# Mutating an antibody Fv against a molybdopterin synthase sulfur carrier subunit

The target was the molybdopterin synthase sulfur carrier subunit from Gemmatimonadota, and the binder was an antibody Fv. All structures and effects described here are model predictions, and none has been tested experimentally.

Target sequence: MLTSRLESAAIHVQLFARYADLLGAGSVELPAEGVATVGDVLARIRALPGGSDIGSGALVAVNLRQARPDQPVSPGDEVAVLPPLAGG

Starting design: VH: QVQLVESGGGVVQPGRSLRLSCAASGFTFSTSDMHWVRQTPDRGLEWVAIIYYKGNIVFYADSVKGRFTISRDNYKNTLYLQMNSLRAEDTAVYFCAREEVLERGISQILYWGQGTLVTVSS VL: DIQMTQSPSTLSASVGDRVTITCRASQSVSSNVAWYQQKPGKAPKLLIYKASSLHTGVPSRFSGSGSGTEFTLTISGLQPDDFVTYYCLQSYSLITFGQGTKVEIK

Binder residues carry H: for the heavy chain or L: for the light chain, and target residues have no prefix. Numbering is sequential along each chain and follows no antibody scheme.

The starting design sat across the target's strands and its C-terminal tail, P83 to G88. In CDR-H2, H:K54, H:I57 and H:F59 covered a largely hydrophobic surface that included F16, L59, V60, L64 and L82. H:Y52 lay against L82 and A86 and hydrogen-bonded to the backbone of P83 and P84. From CDR-H3, H:E99 and H:S107 hydrogen-bonded to the tail backbone, while H:E99, L:S91 and L:I95 surrounded L85. L:Y92 held the loop from G55 to G57.

## H:H35→Y

With H:H35→Y, binding to the target was predicted to be far poorer than for the starting design. The CDR-H1 histidine had only grazed L85, and the tyrosine variant could not be placed reliably on the target, so its contacts were unknown. This position usually lies near the junction of the heavy and light domains, where a larger ring may have crowded the space for the tail. The mutation was dropped.

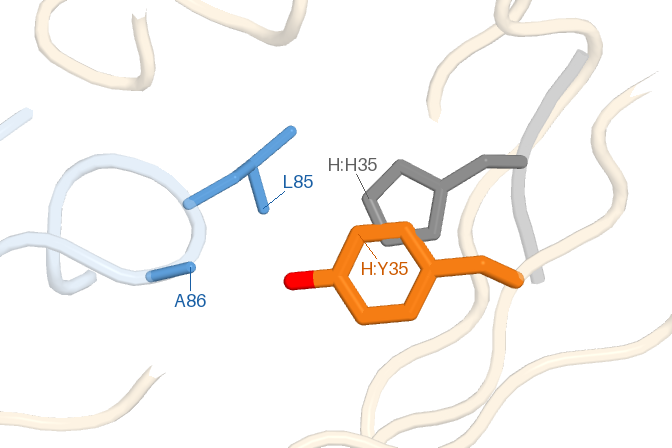
H:H35→Y near L85 and A86, with the old side chain in gray, the new one in orange and target residues in blue. In every panel, a dashed line is a polar contact in that particular model; the text counts only contacts that most of the models share.

## H:D33→L

Carrying H:D33→L, the modelled complex appeared far less stable than the starting one. The aspartate, also in CDR-H1, had made only marginal contact with A86 and G87, and the leucine variant gave no trustworthy binding arrangement. Those light contacts did not explain the penalty, although a hydrophobic group might sit poorly beside the exposed backbone of a glycine-rich tail. The starting design was kept.

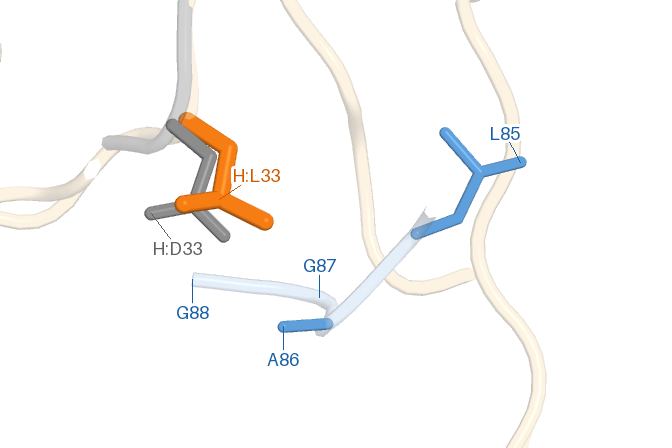
H:D33→L, laid onto the earlier design's pose, with L85, A86, G87 and G88.

## H:G55→K

When the binder took on H:G55→K, its predicted engagement with the target was greatly enhanced. The CDR-H2 glycine had scarcely reached L64. Lysine rested against L64, hydrogen-bonded to Q14 and formed a salt bridge with E78. Its shape probably suited this spot, with a hydrocarbon stem for the leucine and a charged tip for the polar residues beyond. This variant became the best design so far.

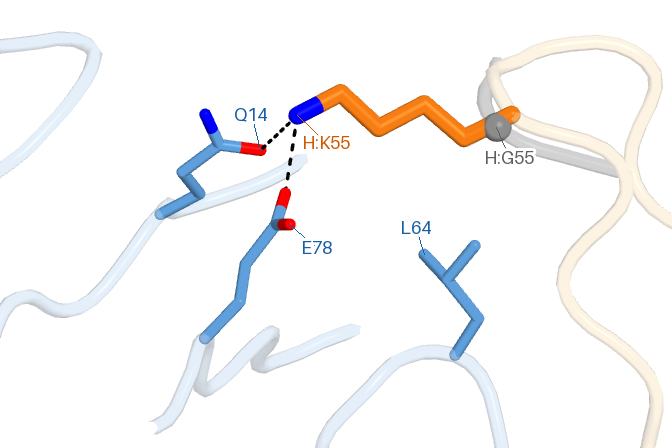
H:G55→K with Q14, L64 and E78.

## H:S107→A

The binder with H:S107→A was a stronger predicted hit than the best design so far. The CDR-H3 serine had touched G87 and hydrogen-bonded to its backbone, whereas alanine contacted L85. Elsewhere, H:Y53 came against G88 and H:E99 picked up a hydrogen bond to the G87 backbone. The hydroxyl may have been dispensable because another group could satisfy that backbone, leaving a methyl group to help enclose the leucine. The mutation was carried forward with H:G55→K.

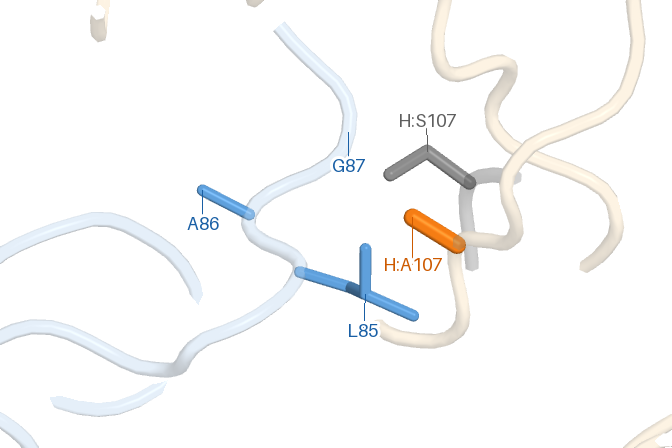
H:S107→A with L85, A86 and G87.

## H:K54→I

No appreciable effect on affinity was expected from H:K54→I. Lysine and isoleucine both lay against F16 from this CDR-H2 position. The lysine's methylene groups apparently already supplied what the ring could use, so a more hydrophobic residue added nothing. H:K54 was retained.

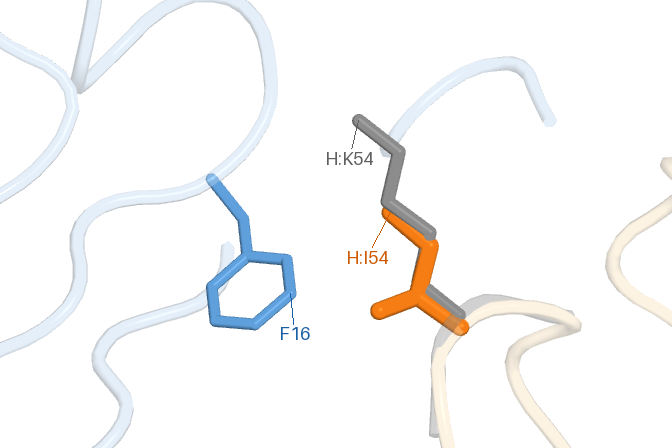
H:K54→I beside F16.

## H:T31→I

With H:T31→I, predicted binding was comparable to that of the best design so far. Threonine and isoleucine each only brushed G88. At this edge of CDR-H1, there seemed to be too little target surface within reach to reward a larger nonpolar group. The mutation was not kept.

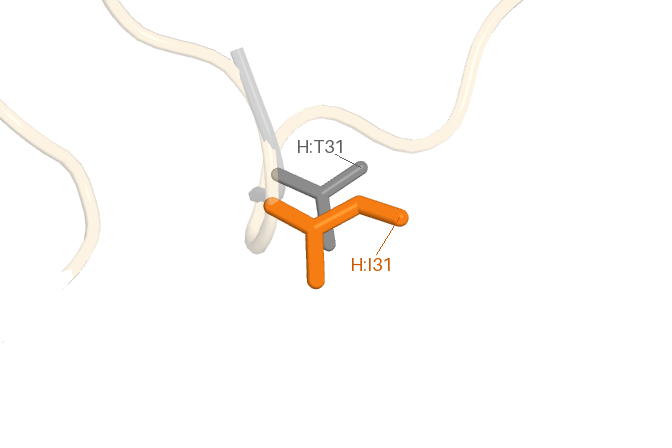
H:T31→I, with no target residue close enough to be drawn.

## H:Y52→F

Carrying H:Y52→F, the modelled complex appeared about as stable as the best design so far. Removing the hydroxyl cost the hydrogen bonds to the P83 and P84 backbone, but the ring stayed against L82 and A86 and also reached L59. H:I57 lost contact with L82, and a salt bridge between H:D62 and R68 disappeared. The ring's fit probably mattered more than its hydrogen bonds, or the added nonpolar contact offset their loss. H:Y52 stayed.

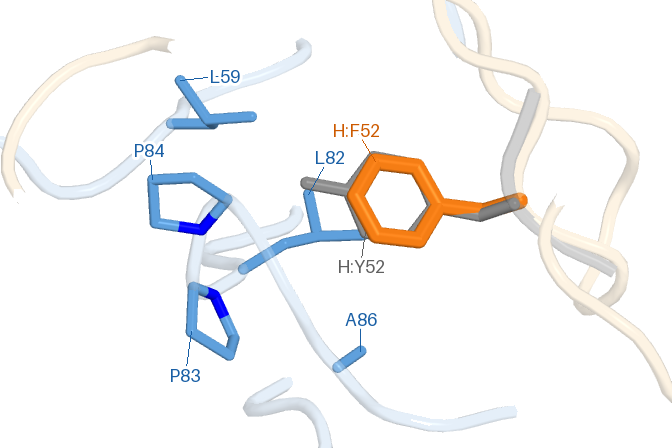
H:Y52→F with L59, L82, P83, P84 and A86.

## H:D33→L in the H:G55→K/H:S107→A background

When this later design took on H:D33→L, its predicted engagement was severely impaired. In this background the aspartate had rested against G88 and hydrogen-bonded to its backbone through both side chain and main chain. Leucine lost those interactions and contacted A86 instead. H:Y53 gained a hydrogen bond to the G88 backbone, but H:Y52 lost its bond to P84 and H:I57 left L82. This suggested that the aspartate anchored the end of the tail in a way a nonpolar residue of similar size could not. The mutation was again dropped.

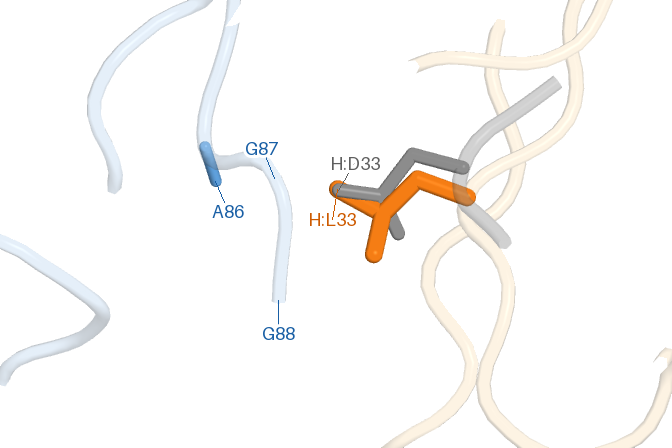
H:D33→L with A86, G87 and G88.

## H:K54→N

The binder with H:K54→N was predicted to be a hit comparable to the best design so far. Asparagine kept the contact with F16, while the H:D62 salt bridge to R68 was lost without evident cost. Since charged, hydrophobic and neutral polar residues had all performed alike, the F16 contact appeared to demand little of this side chain. H:K54 remained.

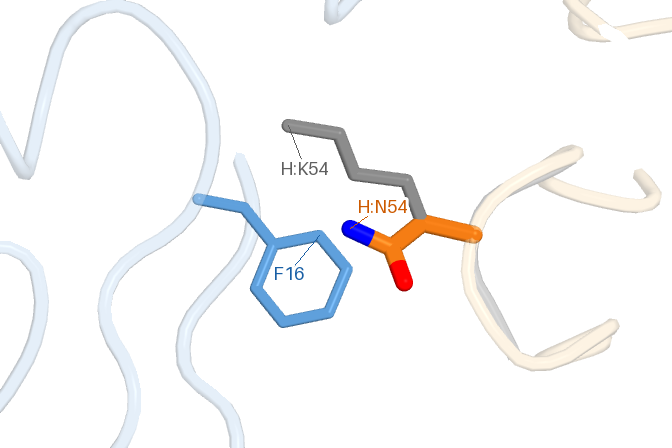
H:K54→N beside F16.

## H:E99→Q

H:E99→Q was expected to leave affinity essentially unchanged. The glutamate had contacted L85 and G87 and hydrogen-bonded to the backbone of A86 and G87. Glutamine kept the L85 contact and the A86 bond but let go of G87, which formed a main-chain hydrogen bond with H:G105 instead. H:Y53 lost contact with G88. The negative charge therefore seemed unnecessary, perhaps because CDR-H3 had another way to hold the tail. The glutamate was kept.

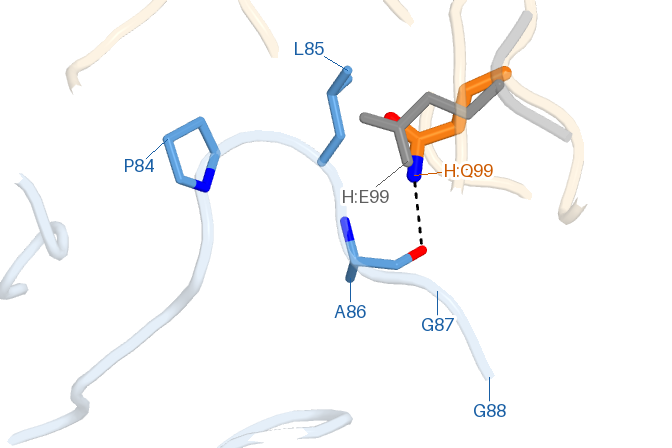
H:E99→Q with the tail from P84 to G88.

## H:F59→L

With H:F59→L, binding was predicted to be poorer than for the best design so far. The phenylalanine had spanned L59, V60, A61, Q66 and L82, and leucine retained only Q66. The backbone hydrogen bond from H:Y60 to Q66 also went. H:I57 reached A61, H:V58 formed a main-chain bond with L64, and L:Y92 settled against S56, but these gains evidently fell short. The strand surface probably needed the breadth of an aromatic ring, and H:F59 was retained.

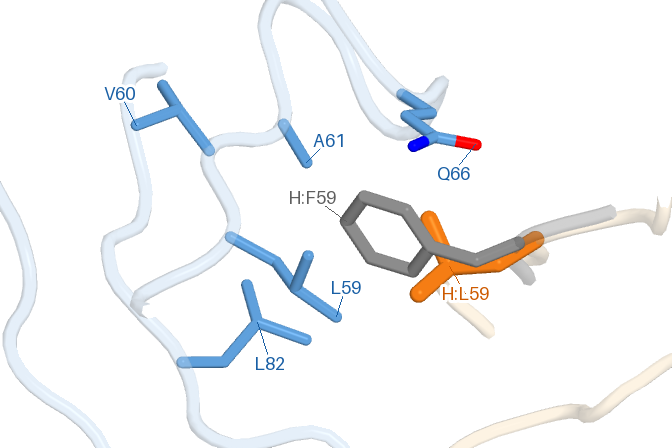
H:F59→L with L59, V60, A61, Q66 and L82.

## H:Y52→W

Carrying H:Y52→W, the modelled complex appeared much less stable than the best design so far. Tryptophan kept L82 and A86 and added contact with F16 and P83, but lost the hydrogen bonds to the P83 and P84 backbone. L:S93 also lost contact with G57. Phenylalanine had shed the same hydrogen bonds without penalty, so bulk was the likelier cause: the indole may have wedged awkwardly between strands and tail. The mutation was discarded.

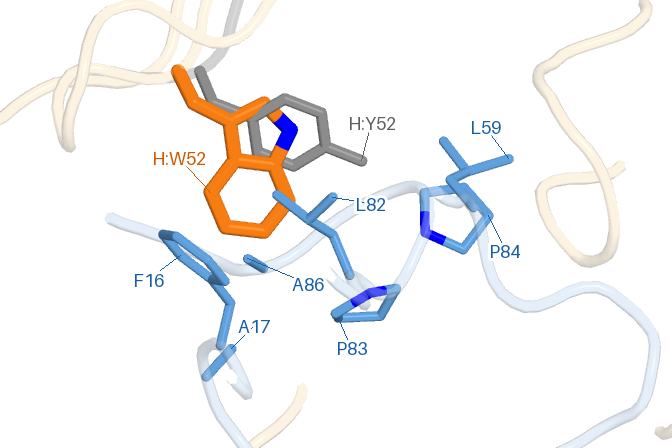
H:Y52→W with F16, A17, L59, L82, P83, P84 and A86.

## H:Y53→L

When the binder took on H:Y53→L, its predicted engagement was impaired. Both residues lay against G88, and H:D33 even gained a hydrogen bond to the G87 backbone, so the contacts did not account for the decline. A flat ring may simply have covered the terminal glycine better than a branched side chain. H:Y53 stayed.

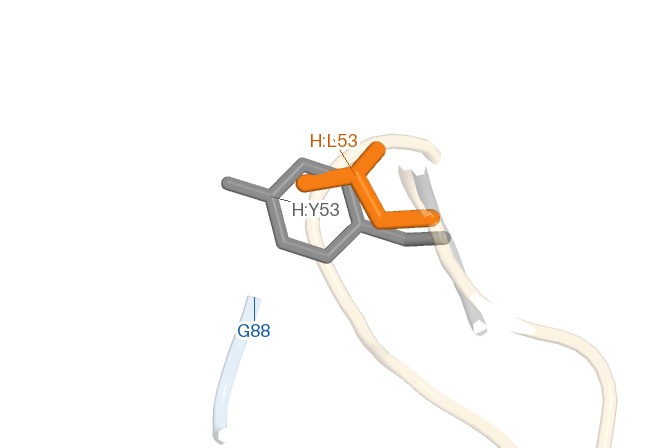
H:Y53→L beside G88.

## H:V58→E

The binder with H:V58→E was a stronger predicted hit than the best design so far. Like valine, glutamate made only glancing contact with Q66. Neighboring H:I57 gained contact with A61, and the H:D62 salt bridge to R68 was lost. No direct interaction explained the gain, which may have come from a small adjustment of CDR-H2 against the strands. The mutation was carried forward.

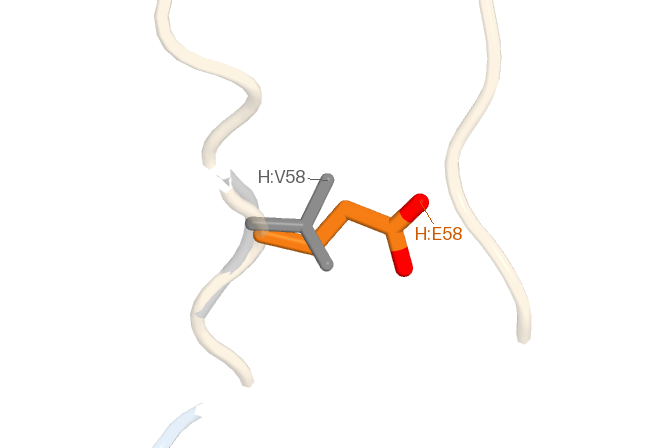
H:V58→E, with no target residue close enough to be drawn.

## H:D33→S

The predicted effect of H:D33→S on affinity was strongly detrimental. Serine lost the aspartate's contact and hydrogen bonds with G88 and only skimmed A86 and G87. H:I57 left L82, and neither a renewed salt bridge from H:K55 to E78 nor contact between H:I109 and L85 compensated. Together with the leucine results, this suggested that polarity alone was insufficient and that the carboxylate's reach or charge was needed. The mutation was dropped.

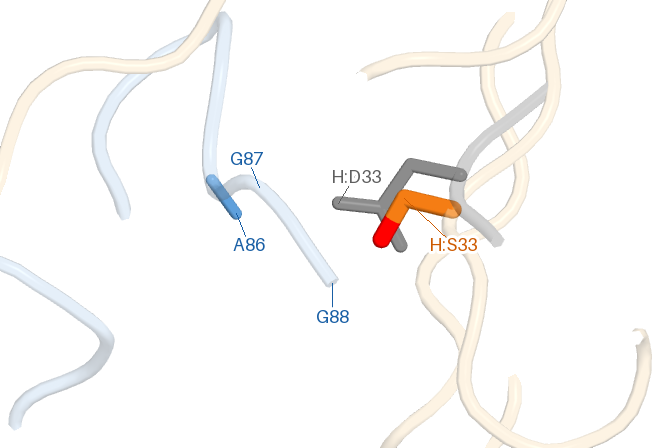
H:D33→S with A86, G87 and G88.

## The final design

The best design overall carried H:G55→K/H:V58→E/H:S107→A. It was predicted to bind far better than the starting design, and its interface was modelled with confidence. H:K55 still contacted L64 and hydrogen-bonded to Q14, but its salt bridge to E78 was absent, making that the less dependable of its interactions.

Final design: VH: QVQLVESGGGVVQPGRSLRLSCAASGFTFSTSDMHWVRQTPDRGLEWVAIIYYKKNIEFYADSVKGRFTISRDNYKNTLYLQMNSLRAEDTAVYFCAREEVLERGIAQILYWGQGTLVTVSS VL: DIQMTQSPSTLSASVGDRVTITCRASQSVSSNVAWYQQKPGKAPKLLIYKASSLHTGVPSRFSGSGSGTEFTLTISGLQPDDFVTYYCLQSYSLITFGQGTKVEIK

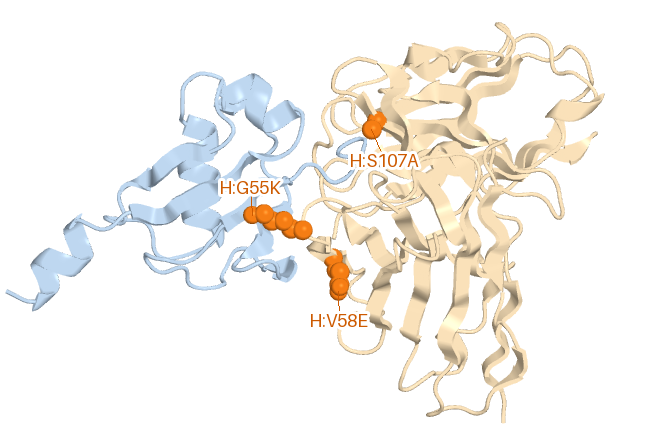
The whole final complex, with the target in pale blue, the binder in pale orange and the side chains that differ from the start as orange spheres.

## What this target wants from a binder

The predictions favored a binder that held the C-terminal tail while covering the adjacent strands. At the tail, they favored aspartate at H:33 to bond with G88, tyrosine over leucine at H:53, and a small nonpolar alanine at H:107 against L85. Either glutamate or glutamine served at H:99 to bond with the backbone. CDR-L3 contacted L85 and the G55 to G57 loop, but its preferences were not explored.

Over the strands, the predictions favored phenylalanine at H:59, a tyrosine or phenylalanine ring at H:52, and a long lysine at H:55 to reach L64 and Q14. Glutamate at H:58 helped for reasons the contacts left unclear. H:31 and H:54 tolerated the substitutions tried but gained nothing from them.

The changes to avoid, by these predictions, were replacing H:D33 with leucine or serine, enlarging H:H35 to tyrosine or H:Y52 to tryptophan, and exchanging the rings of H:Y53 or H:F59 for leucine.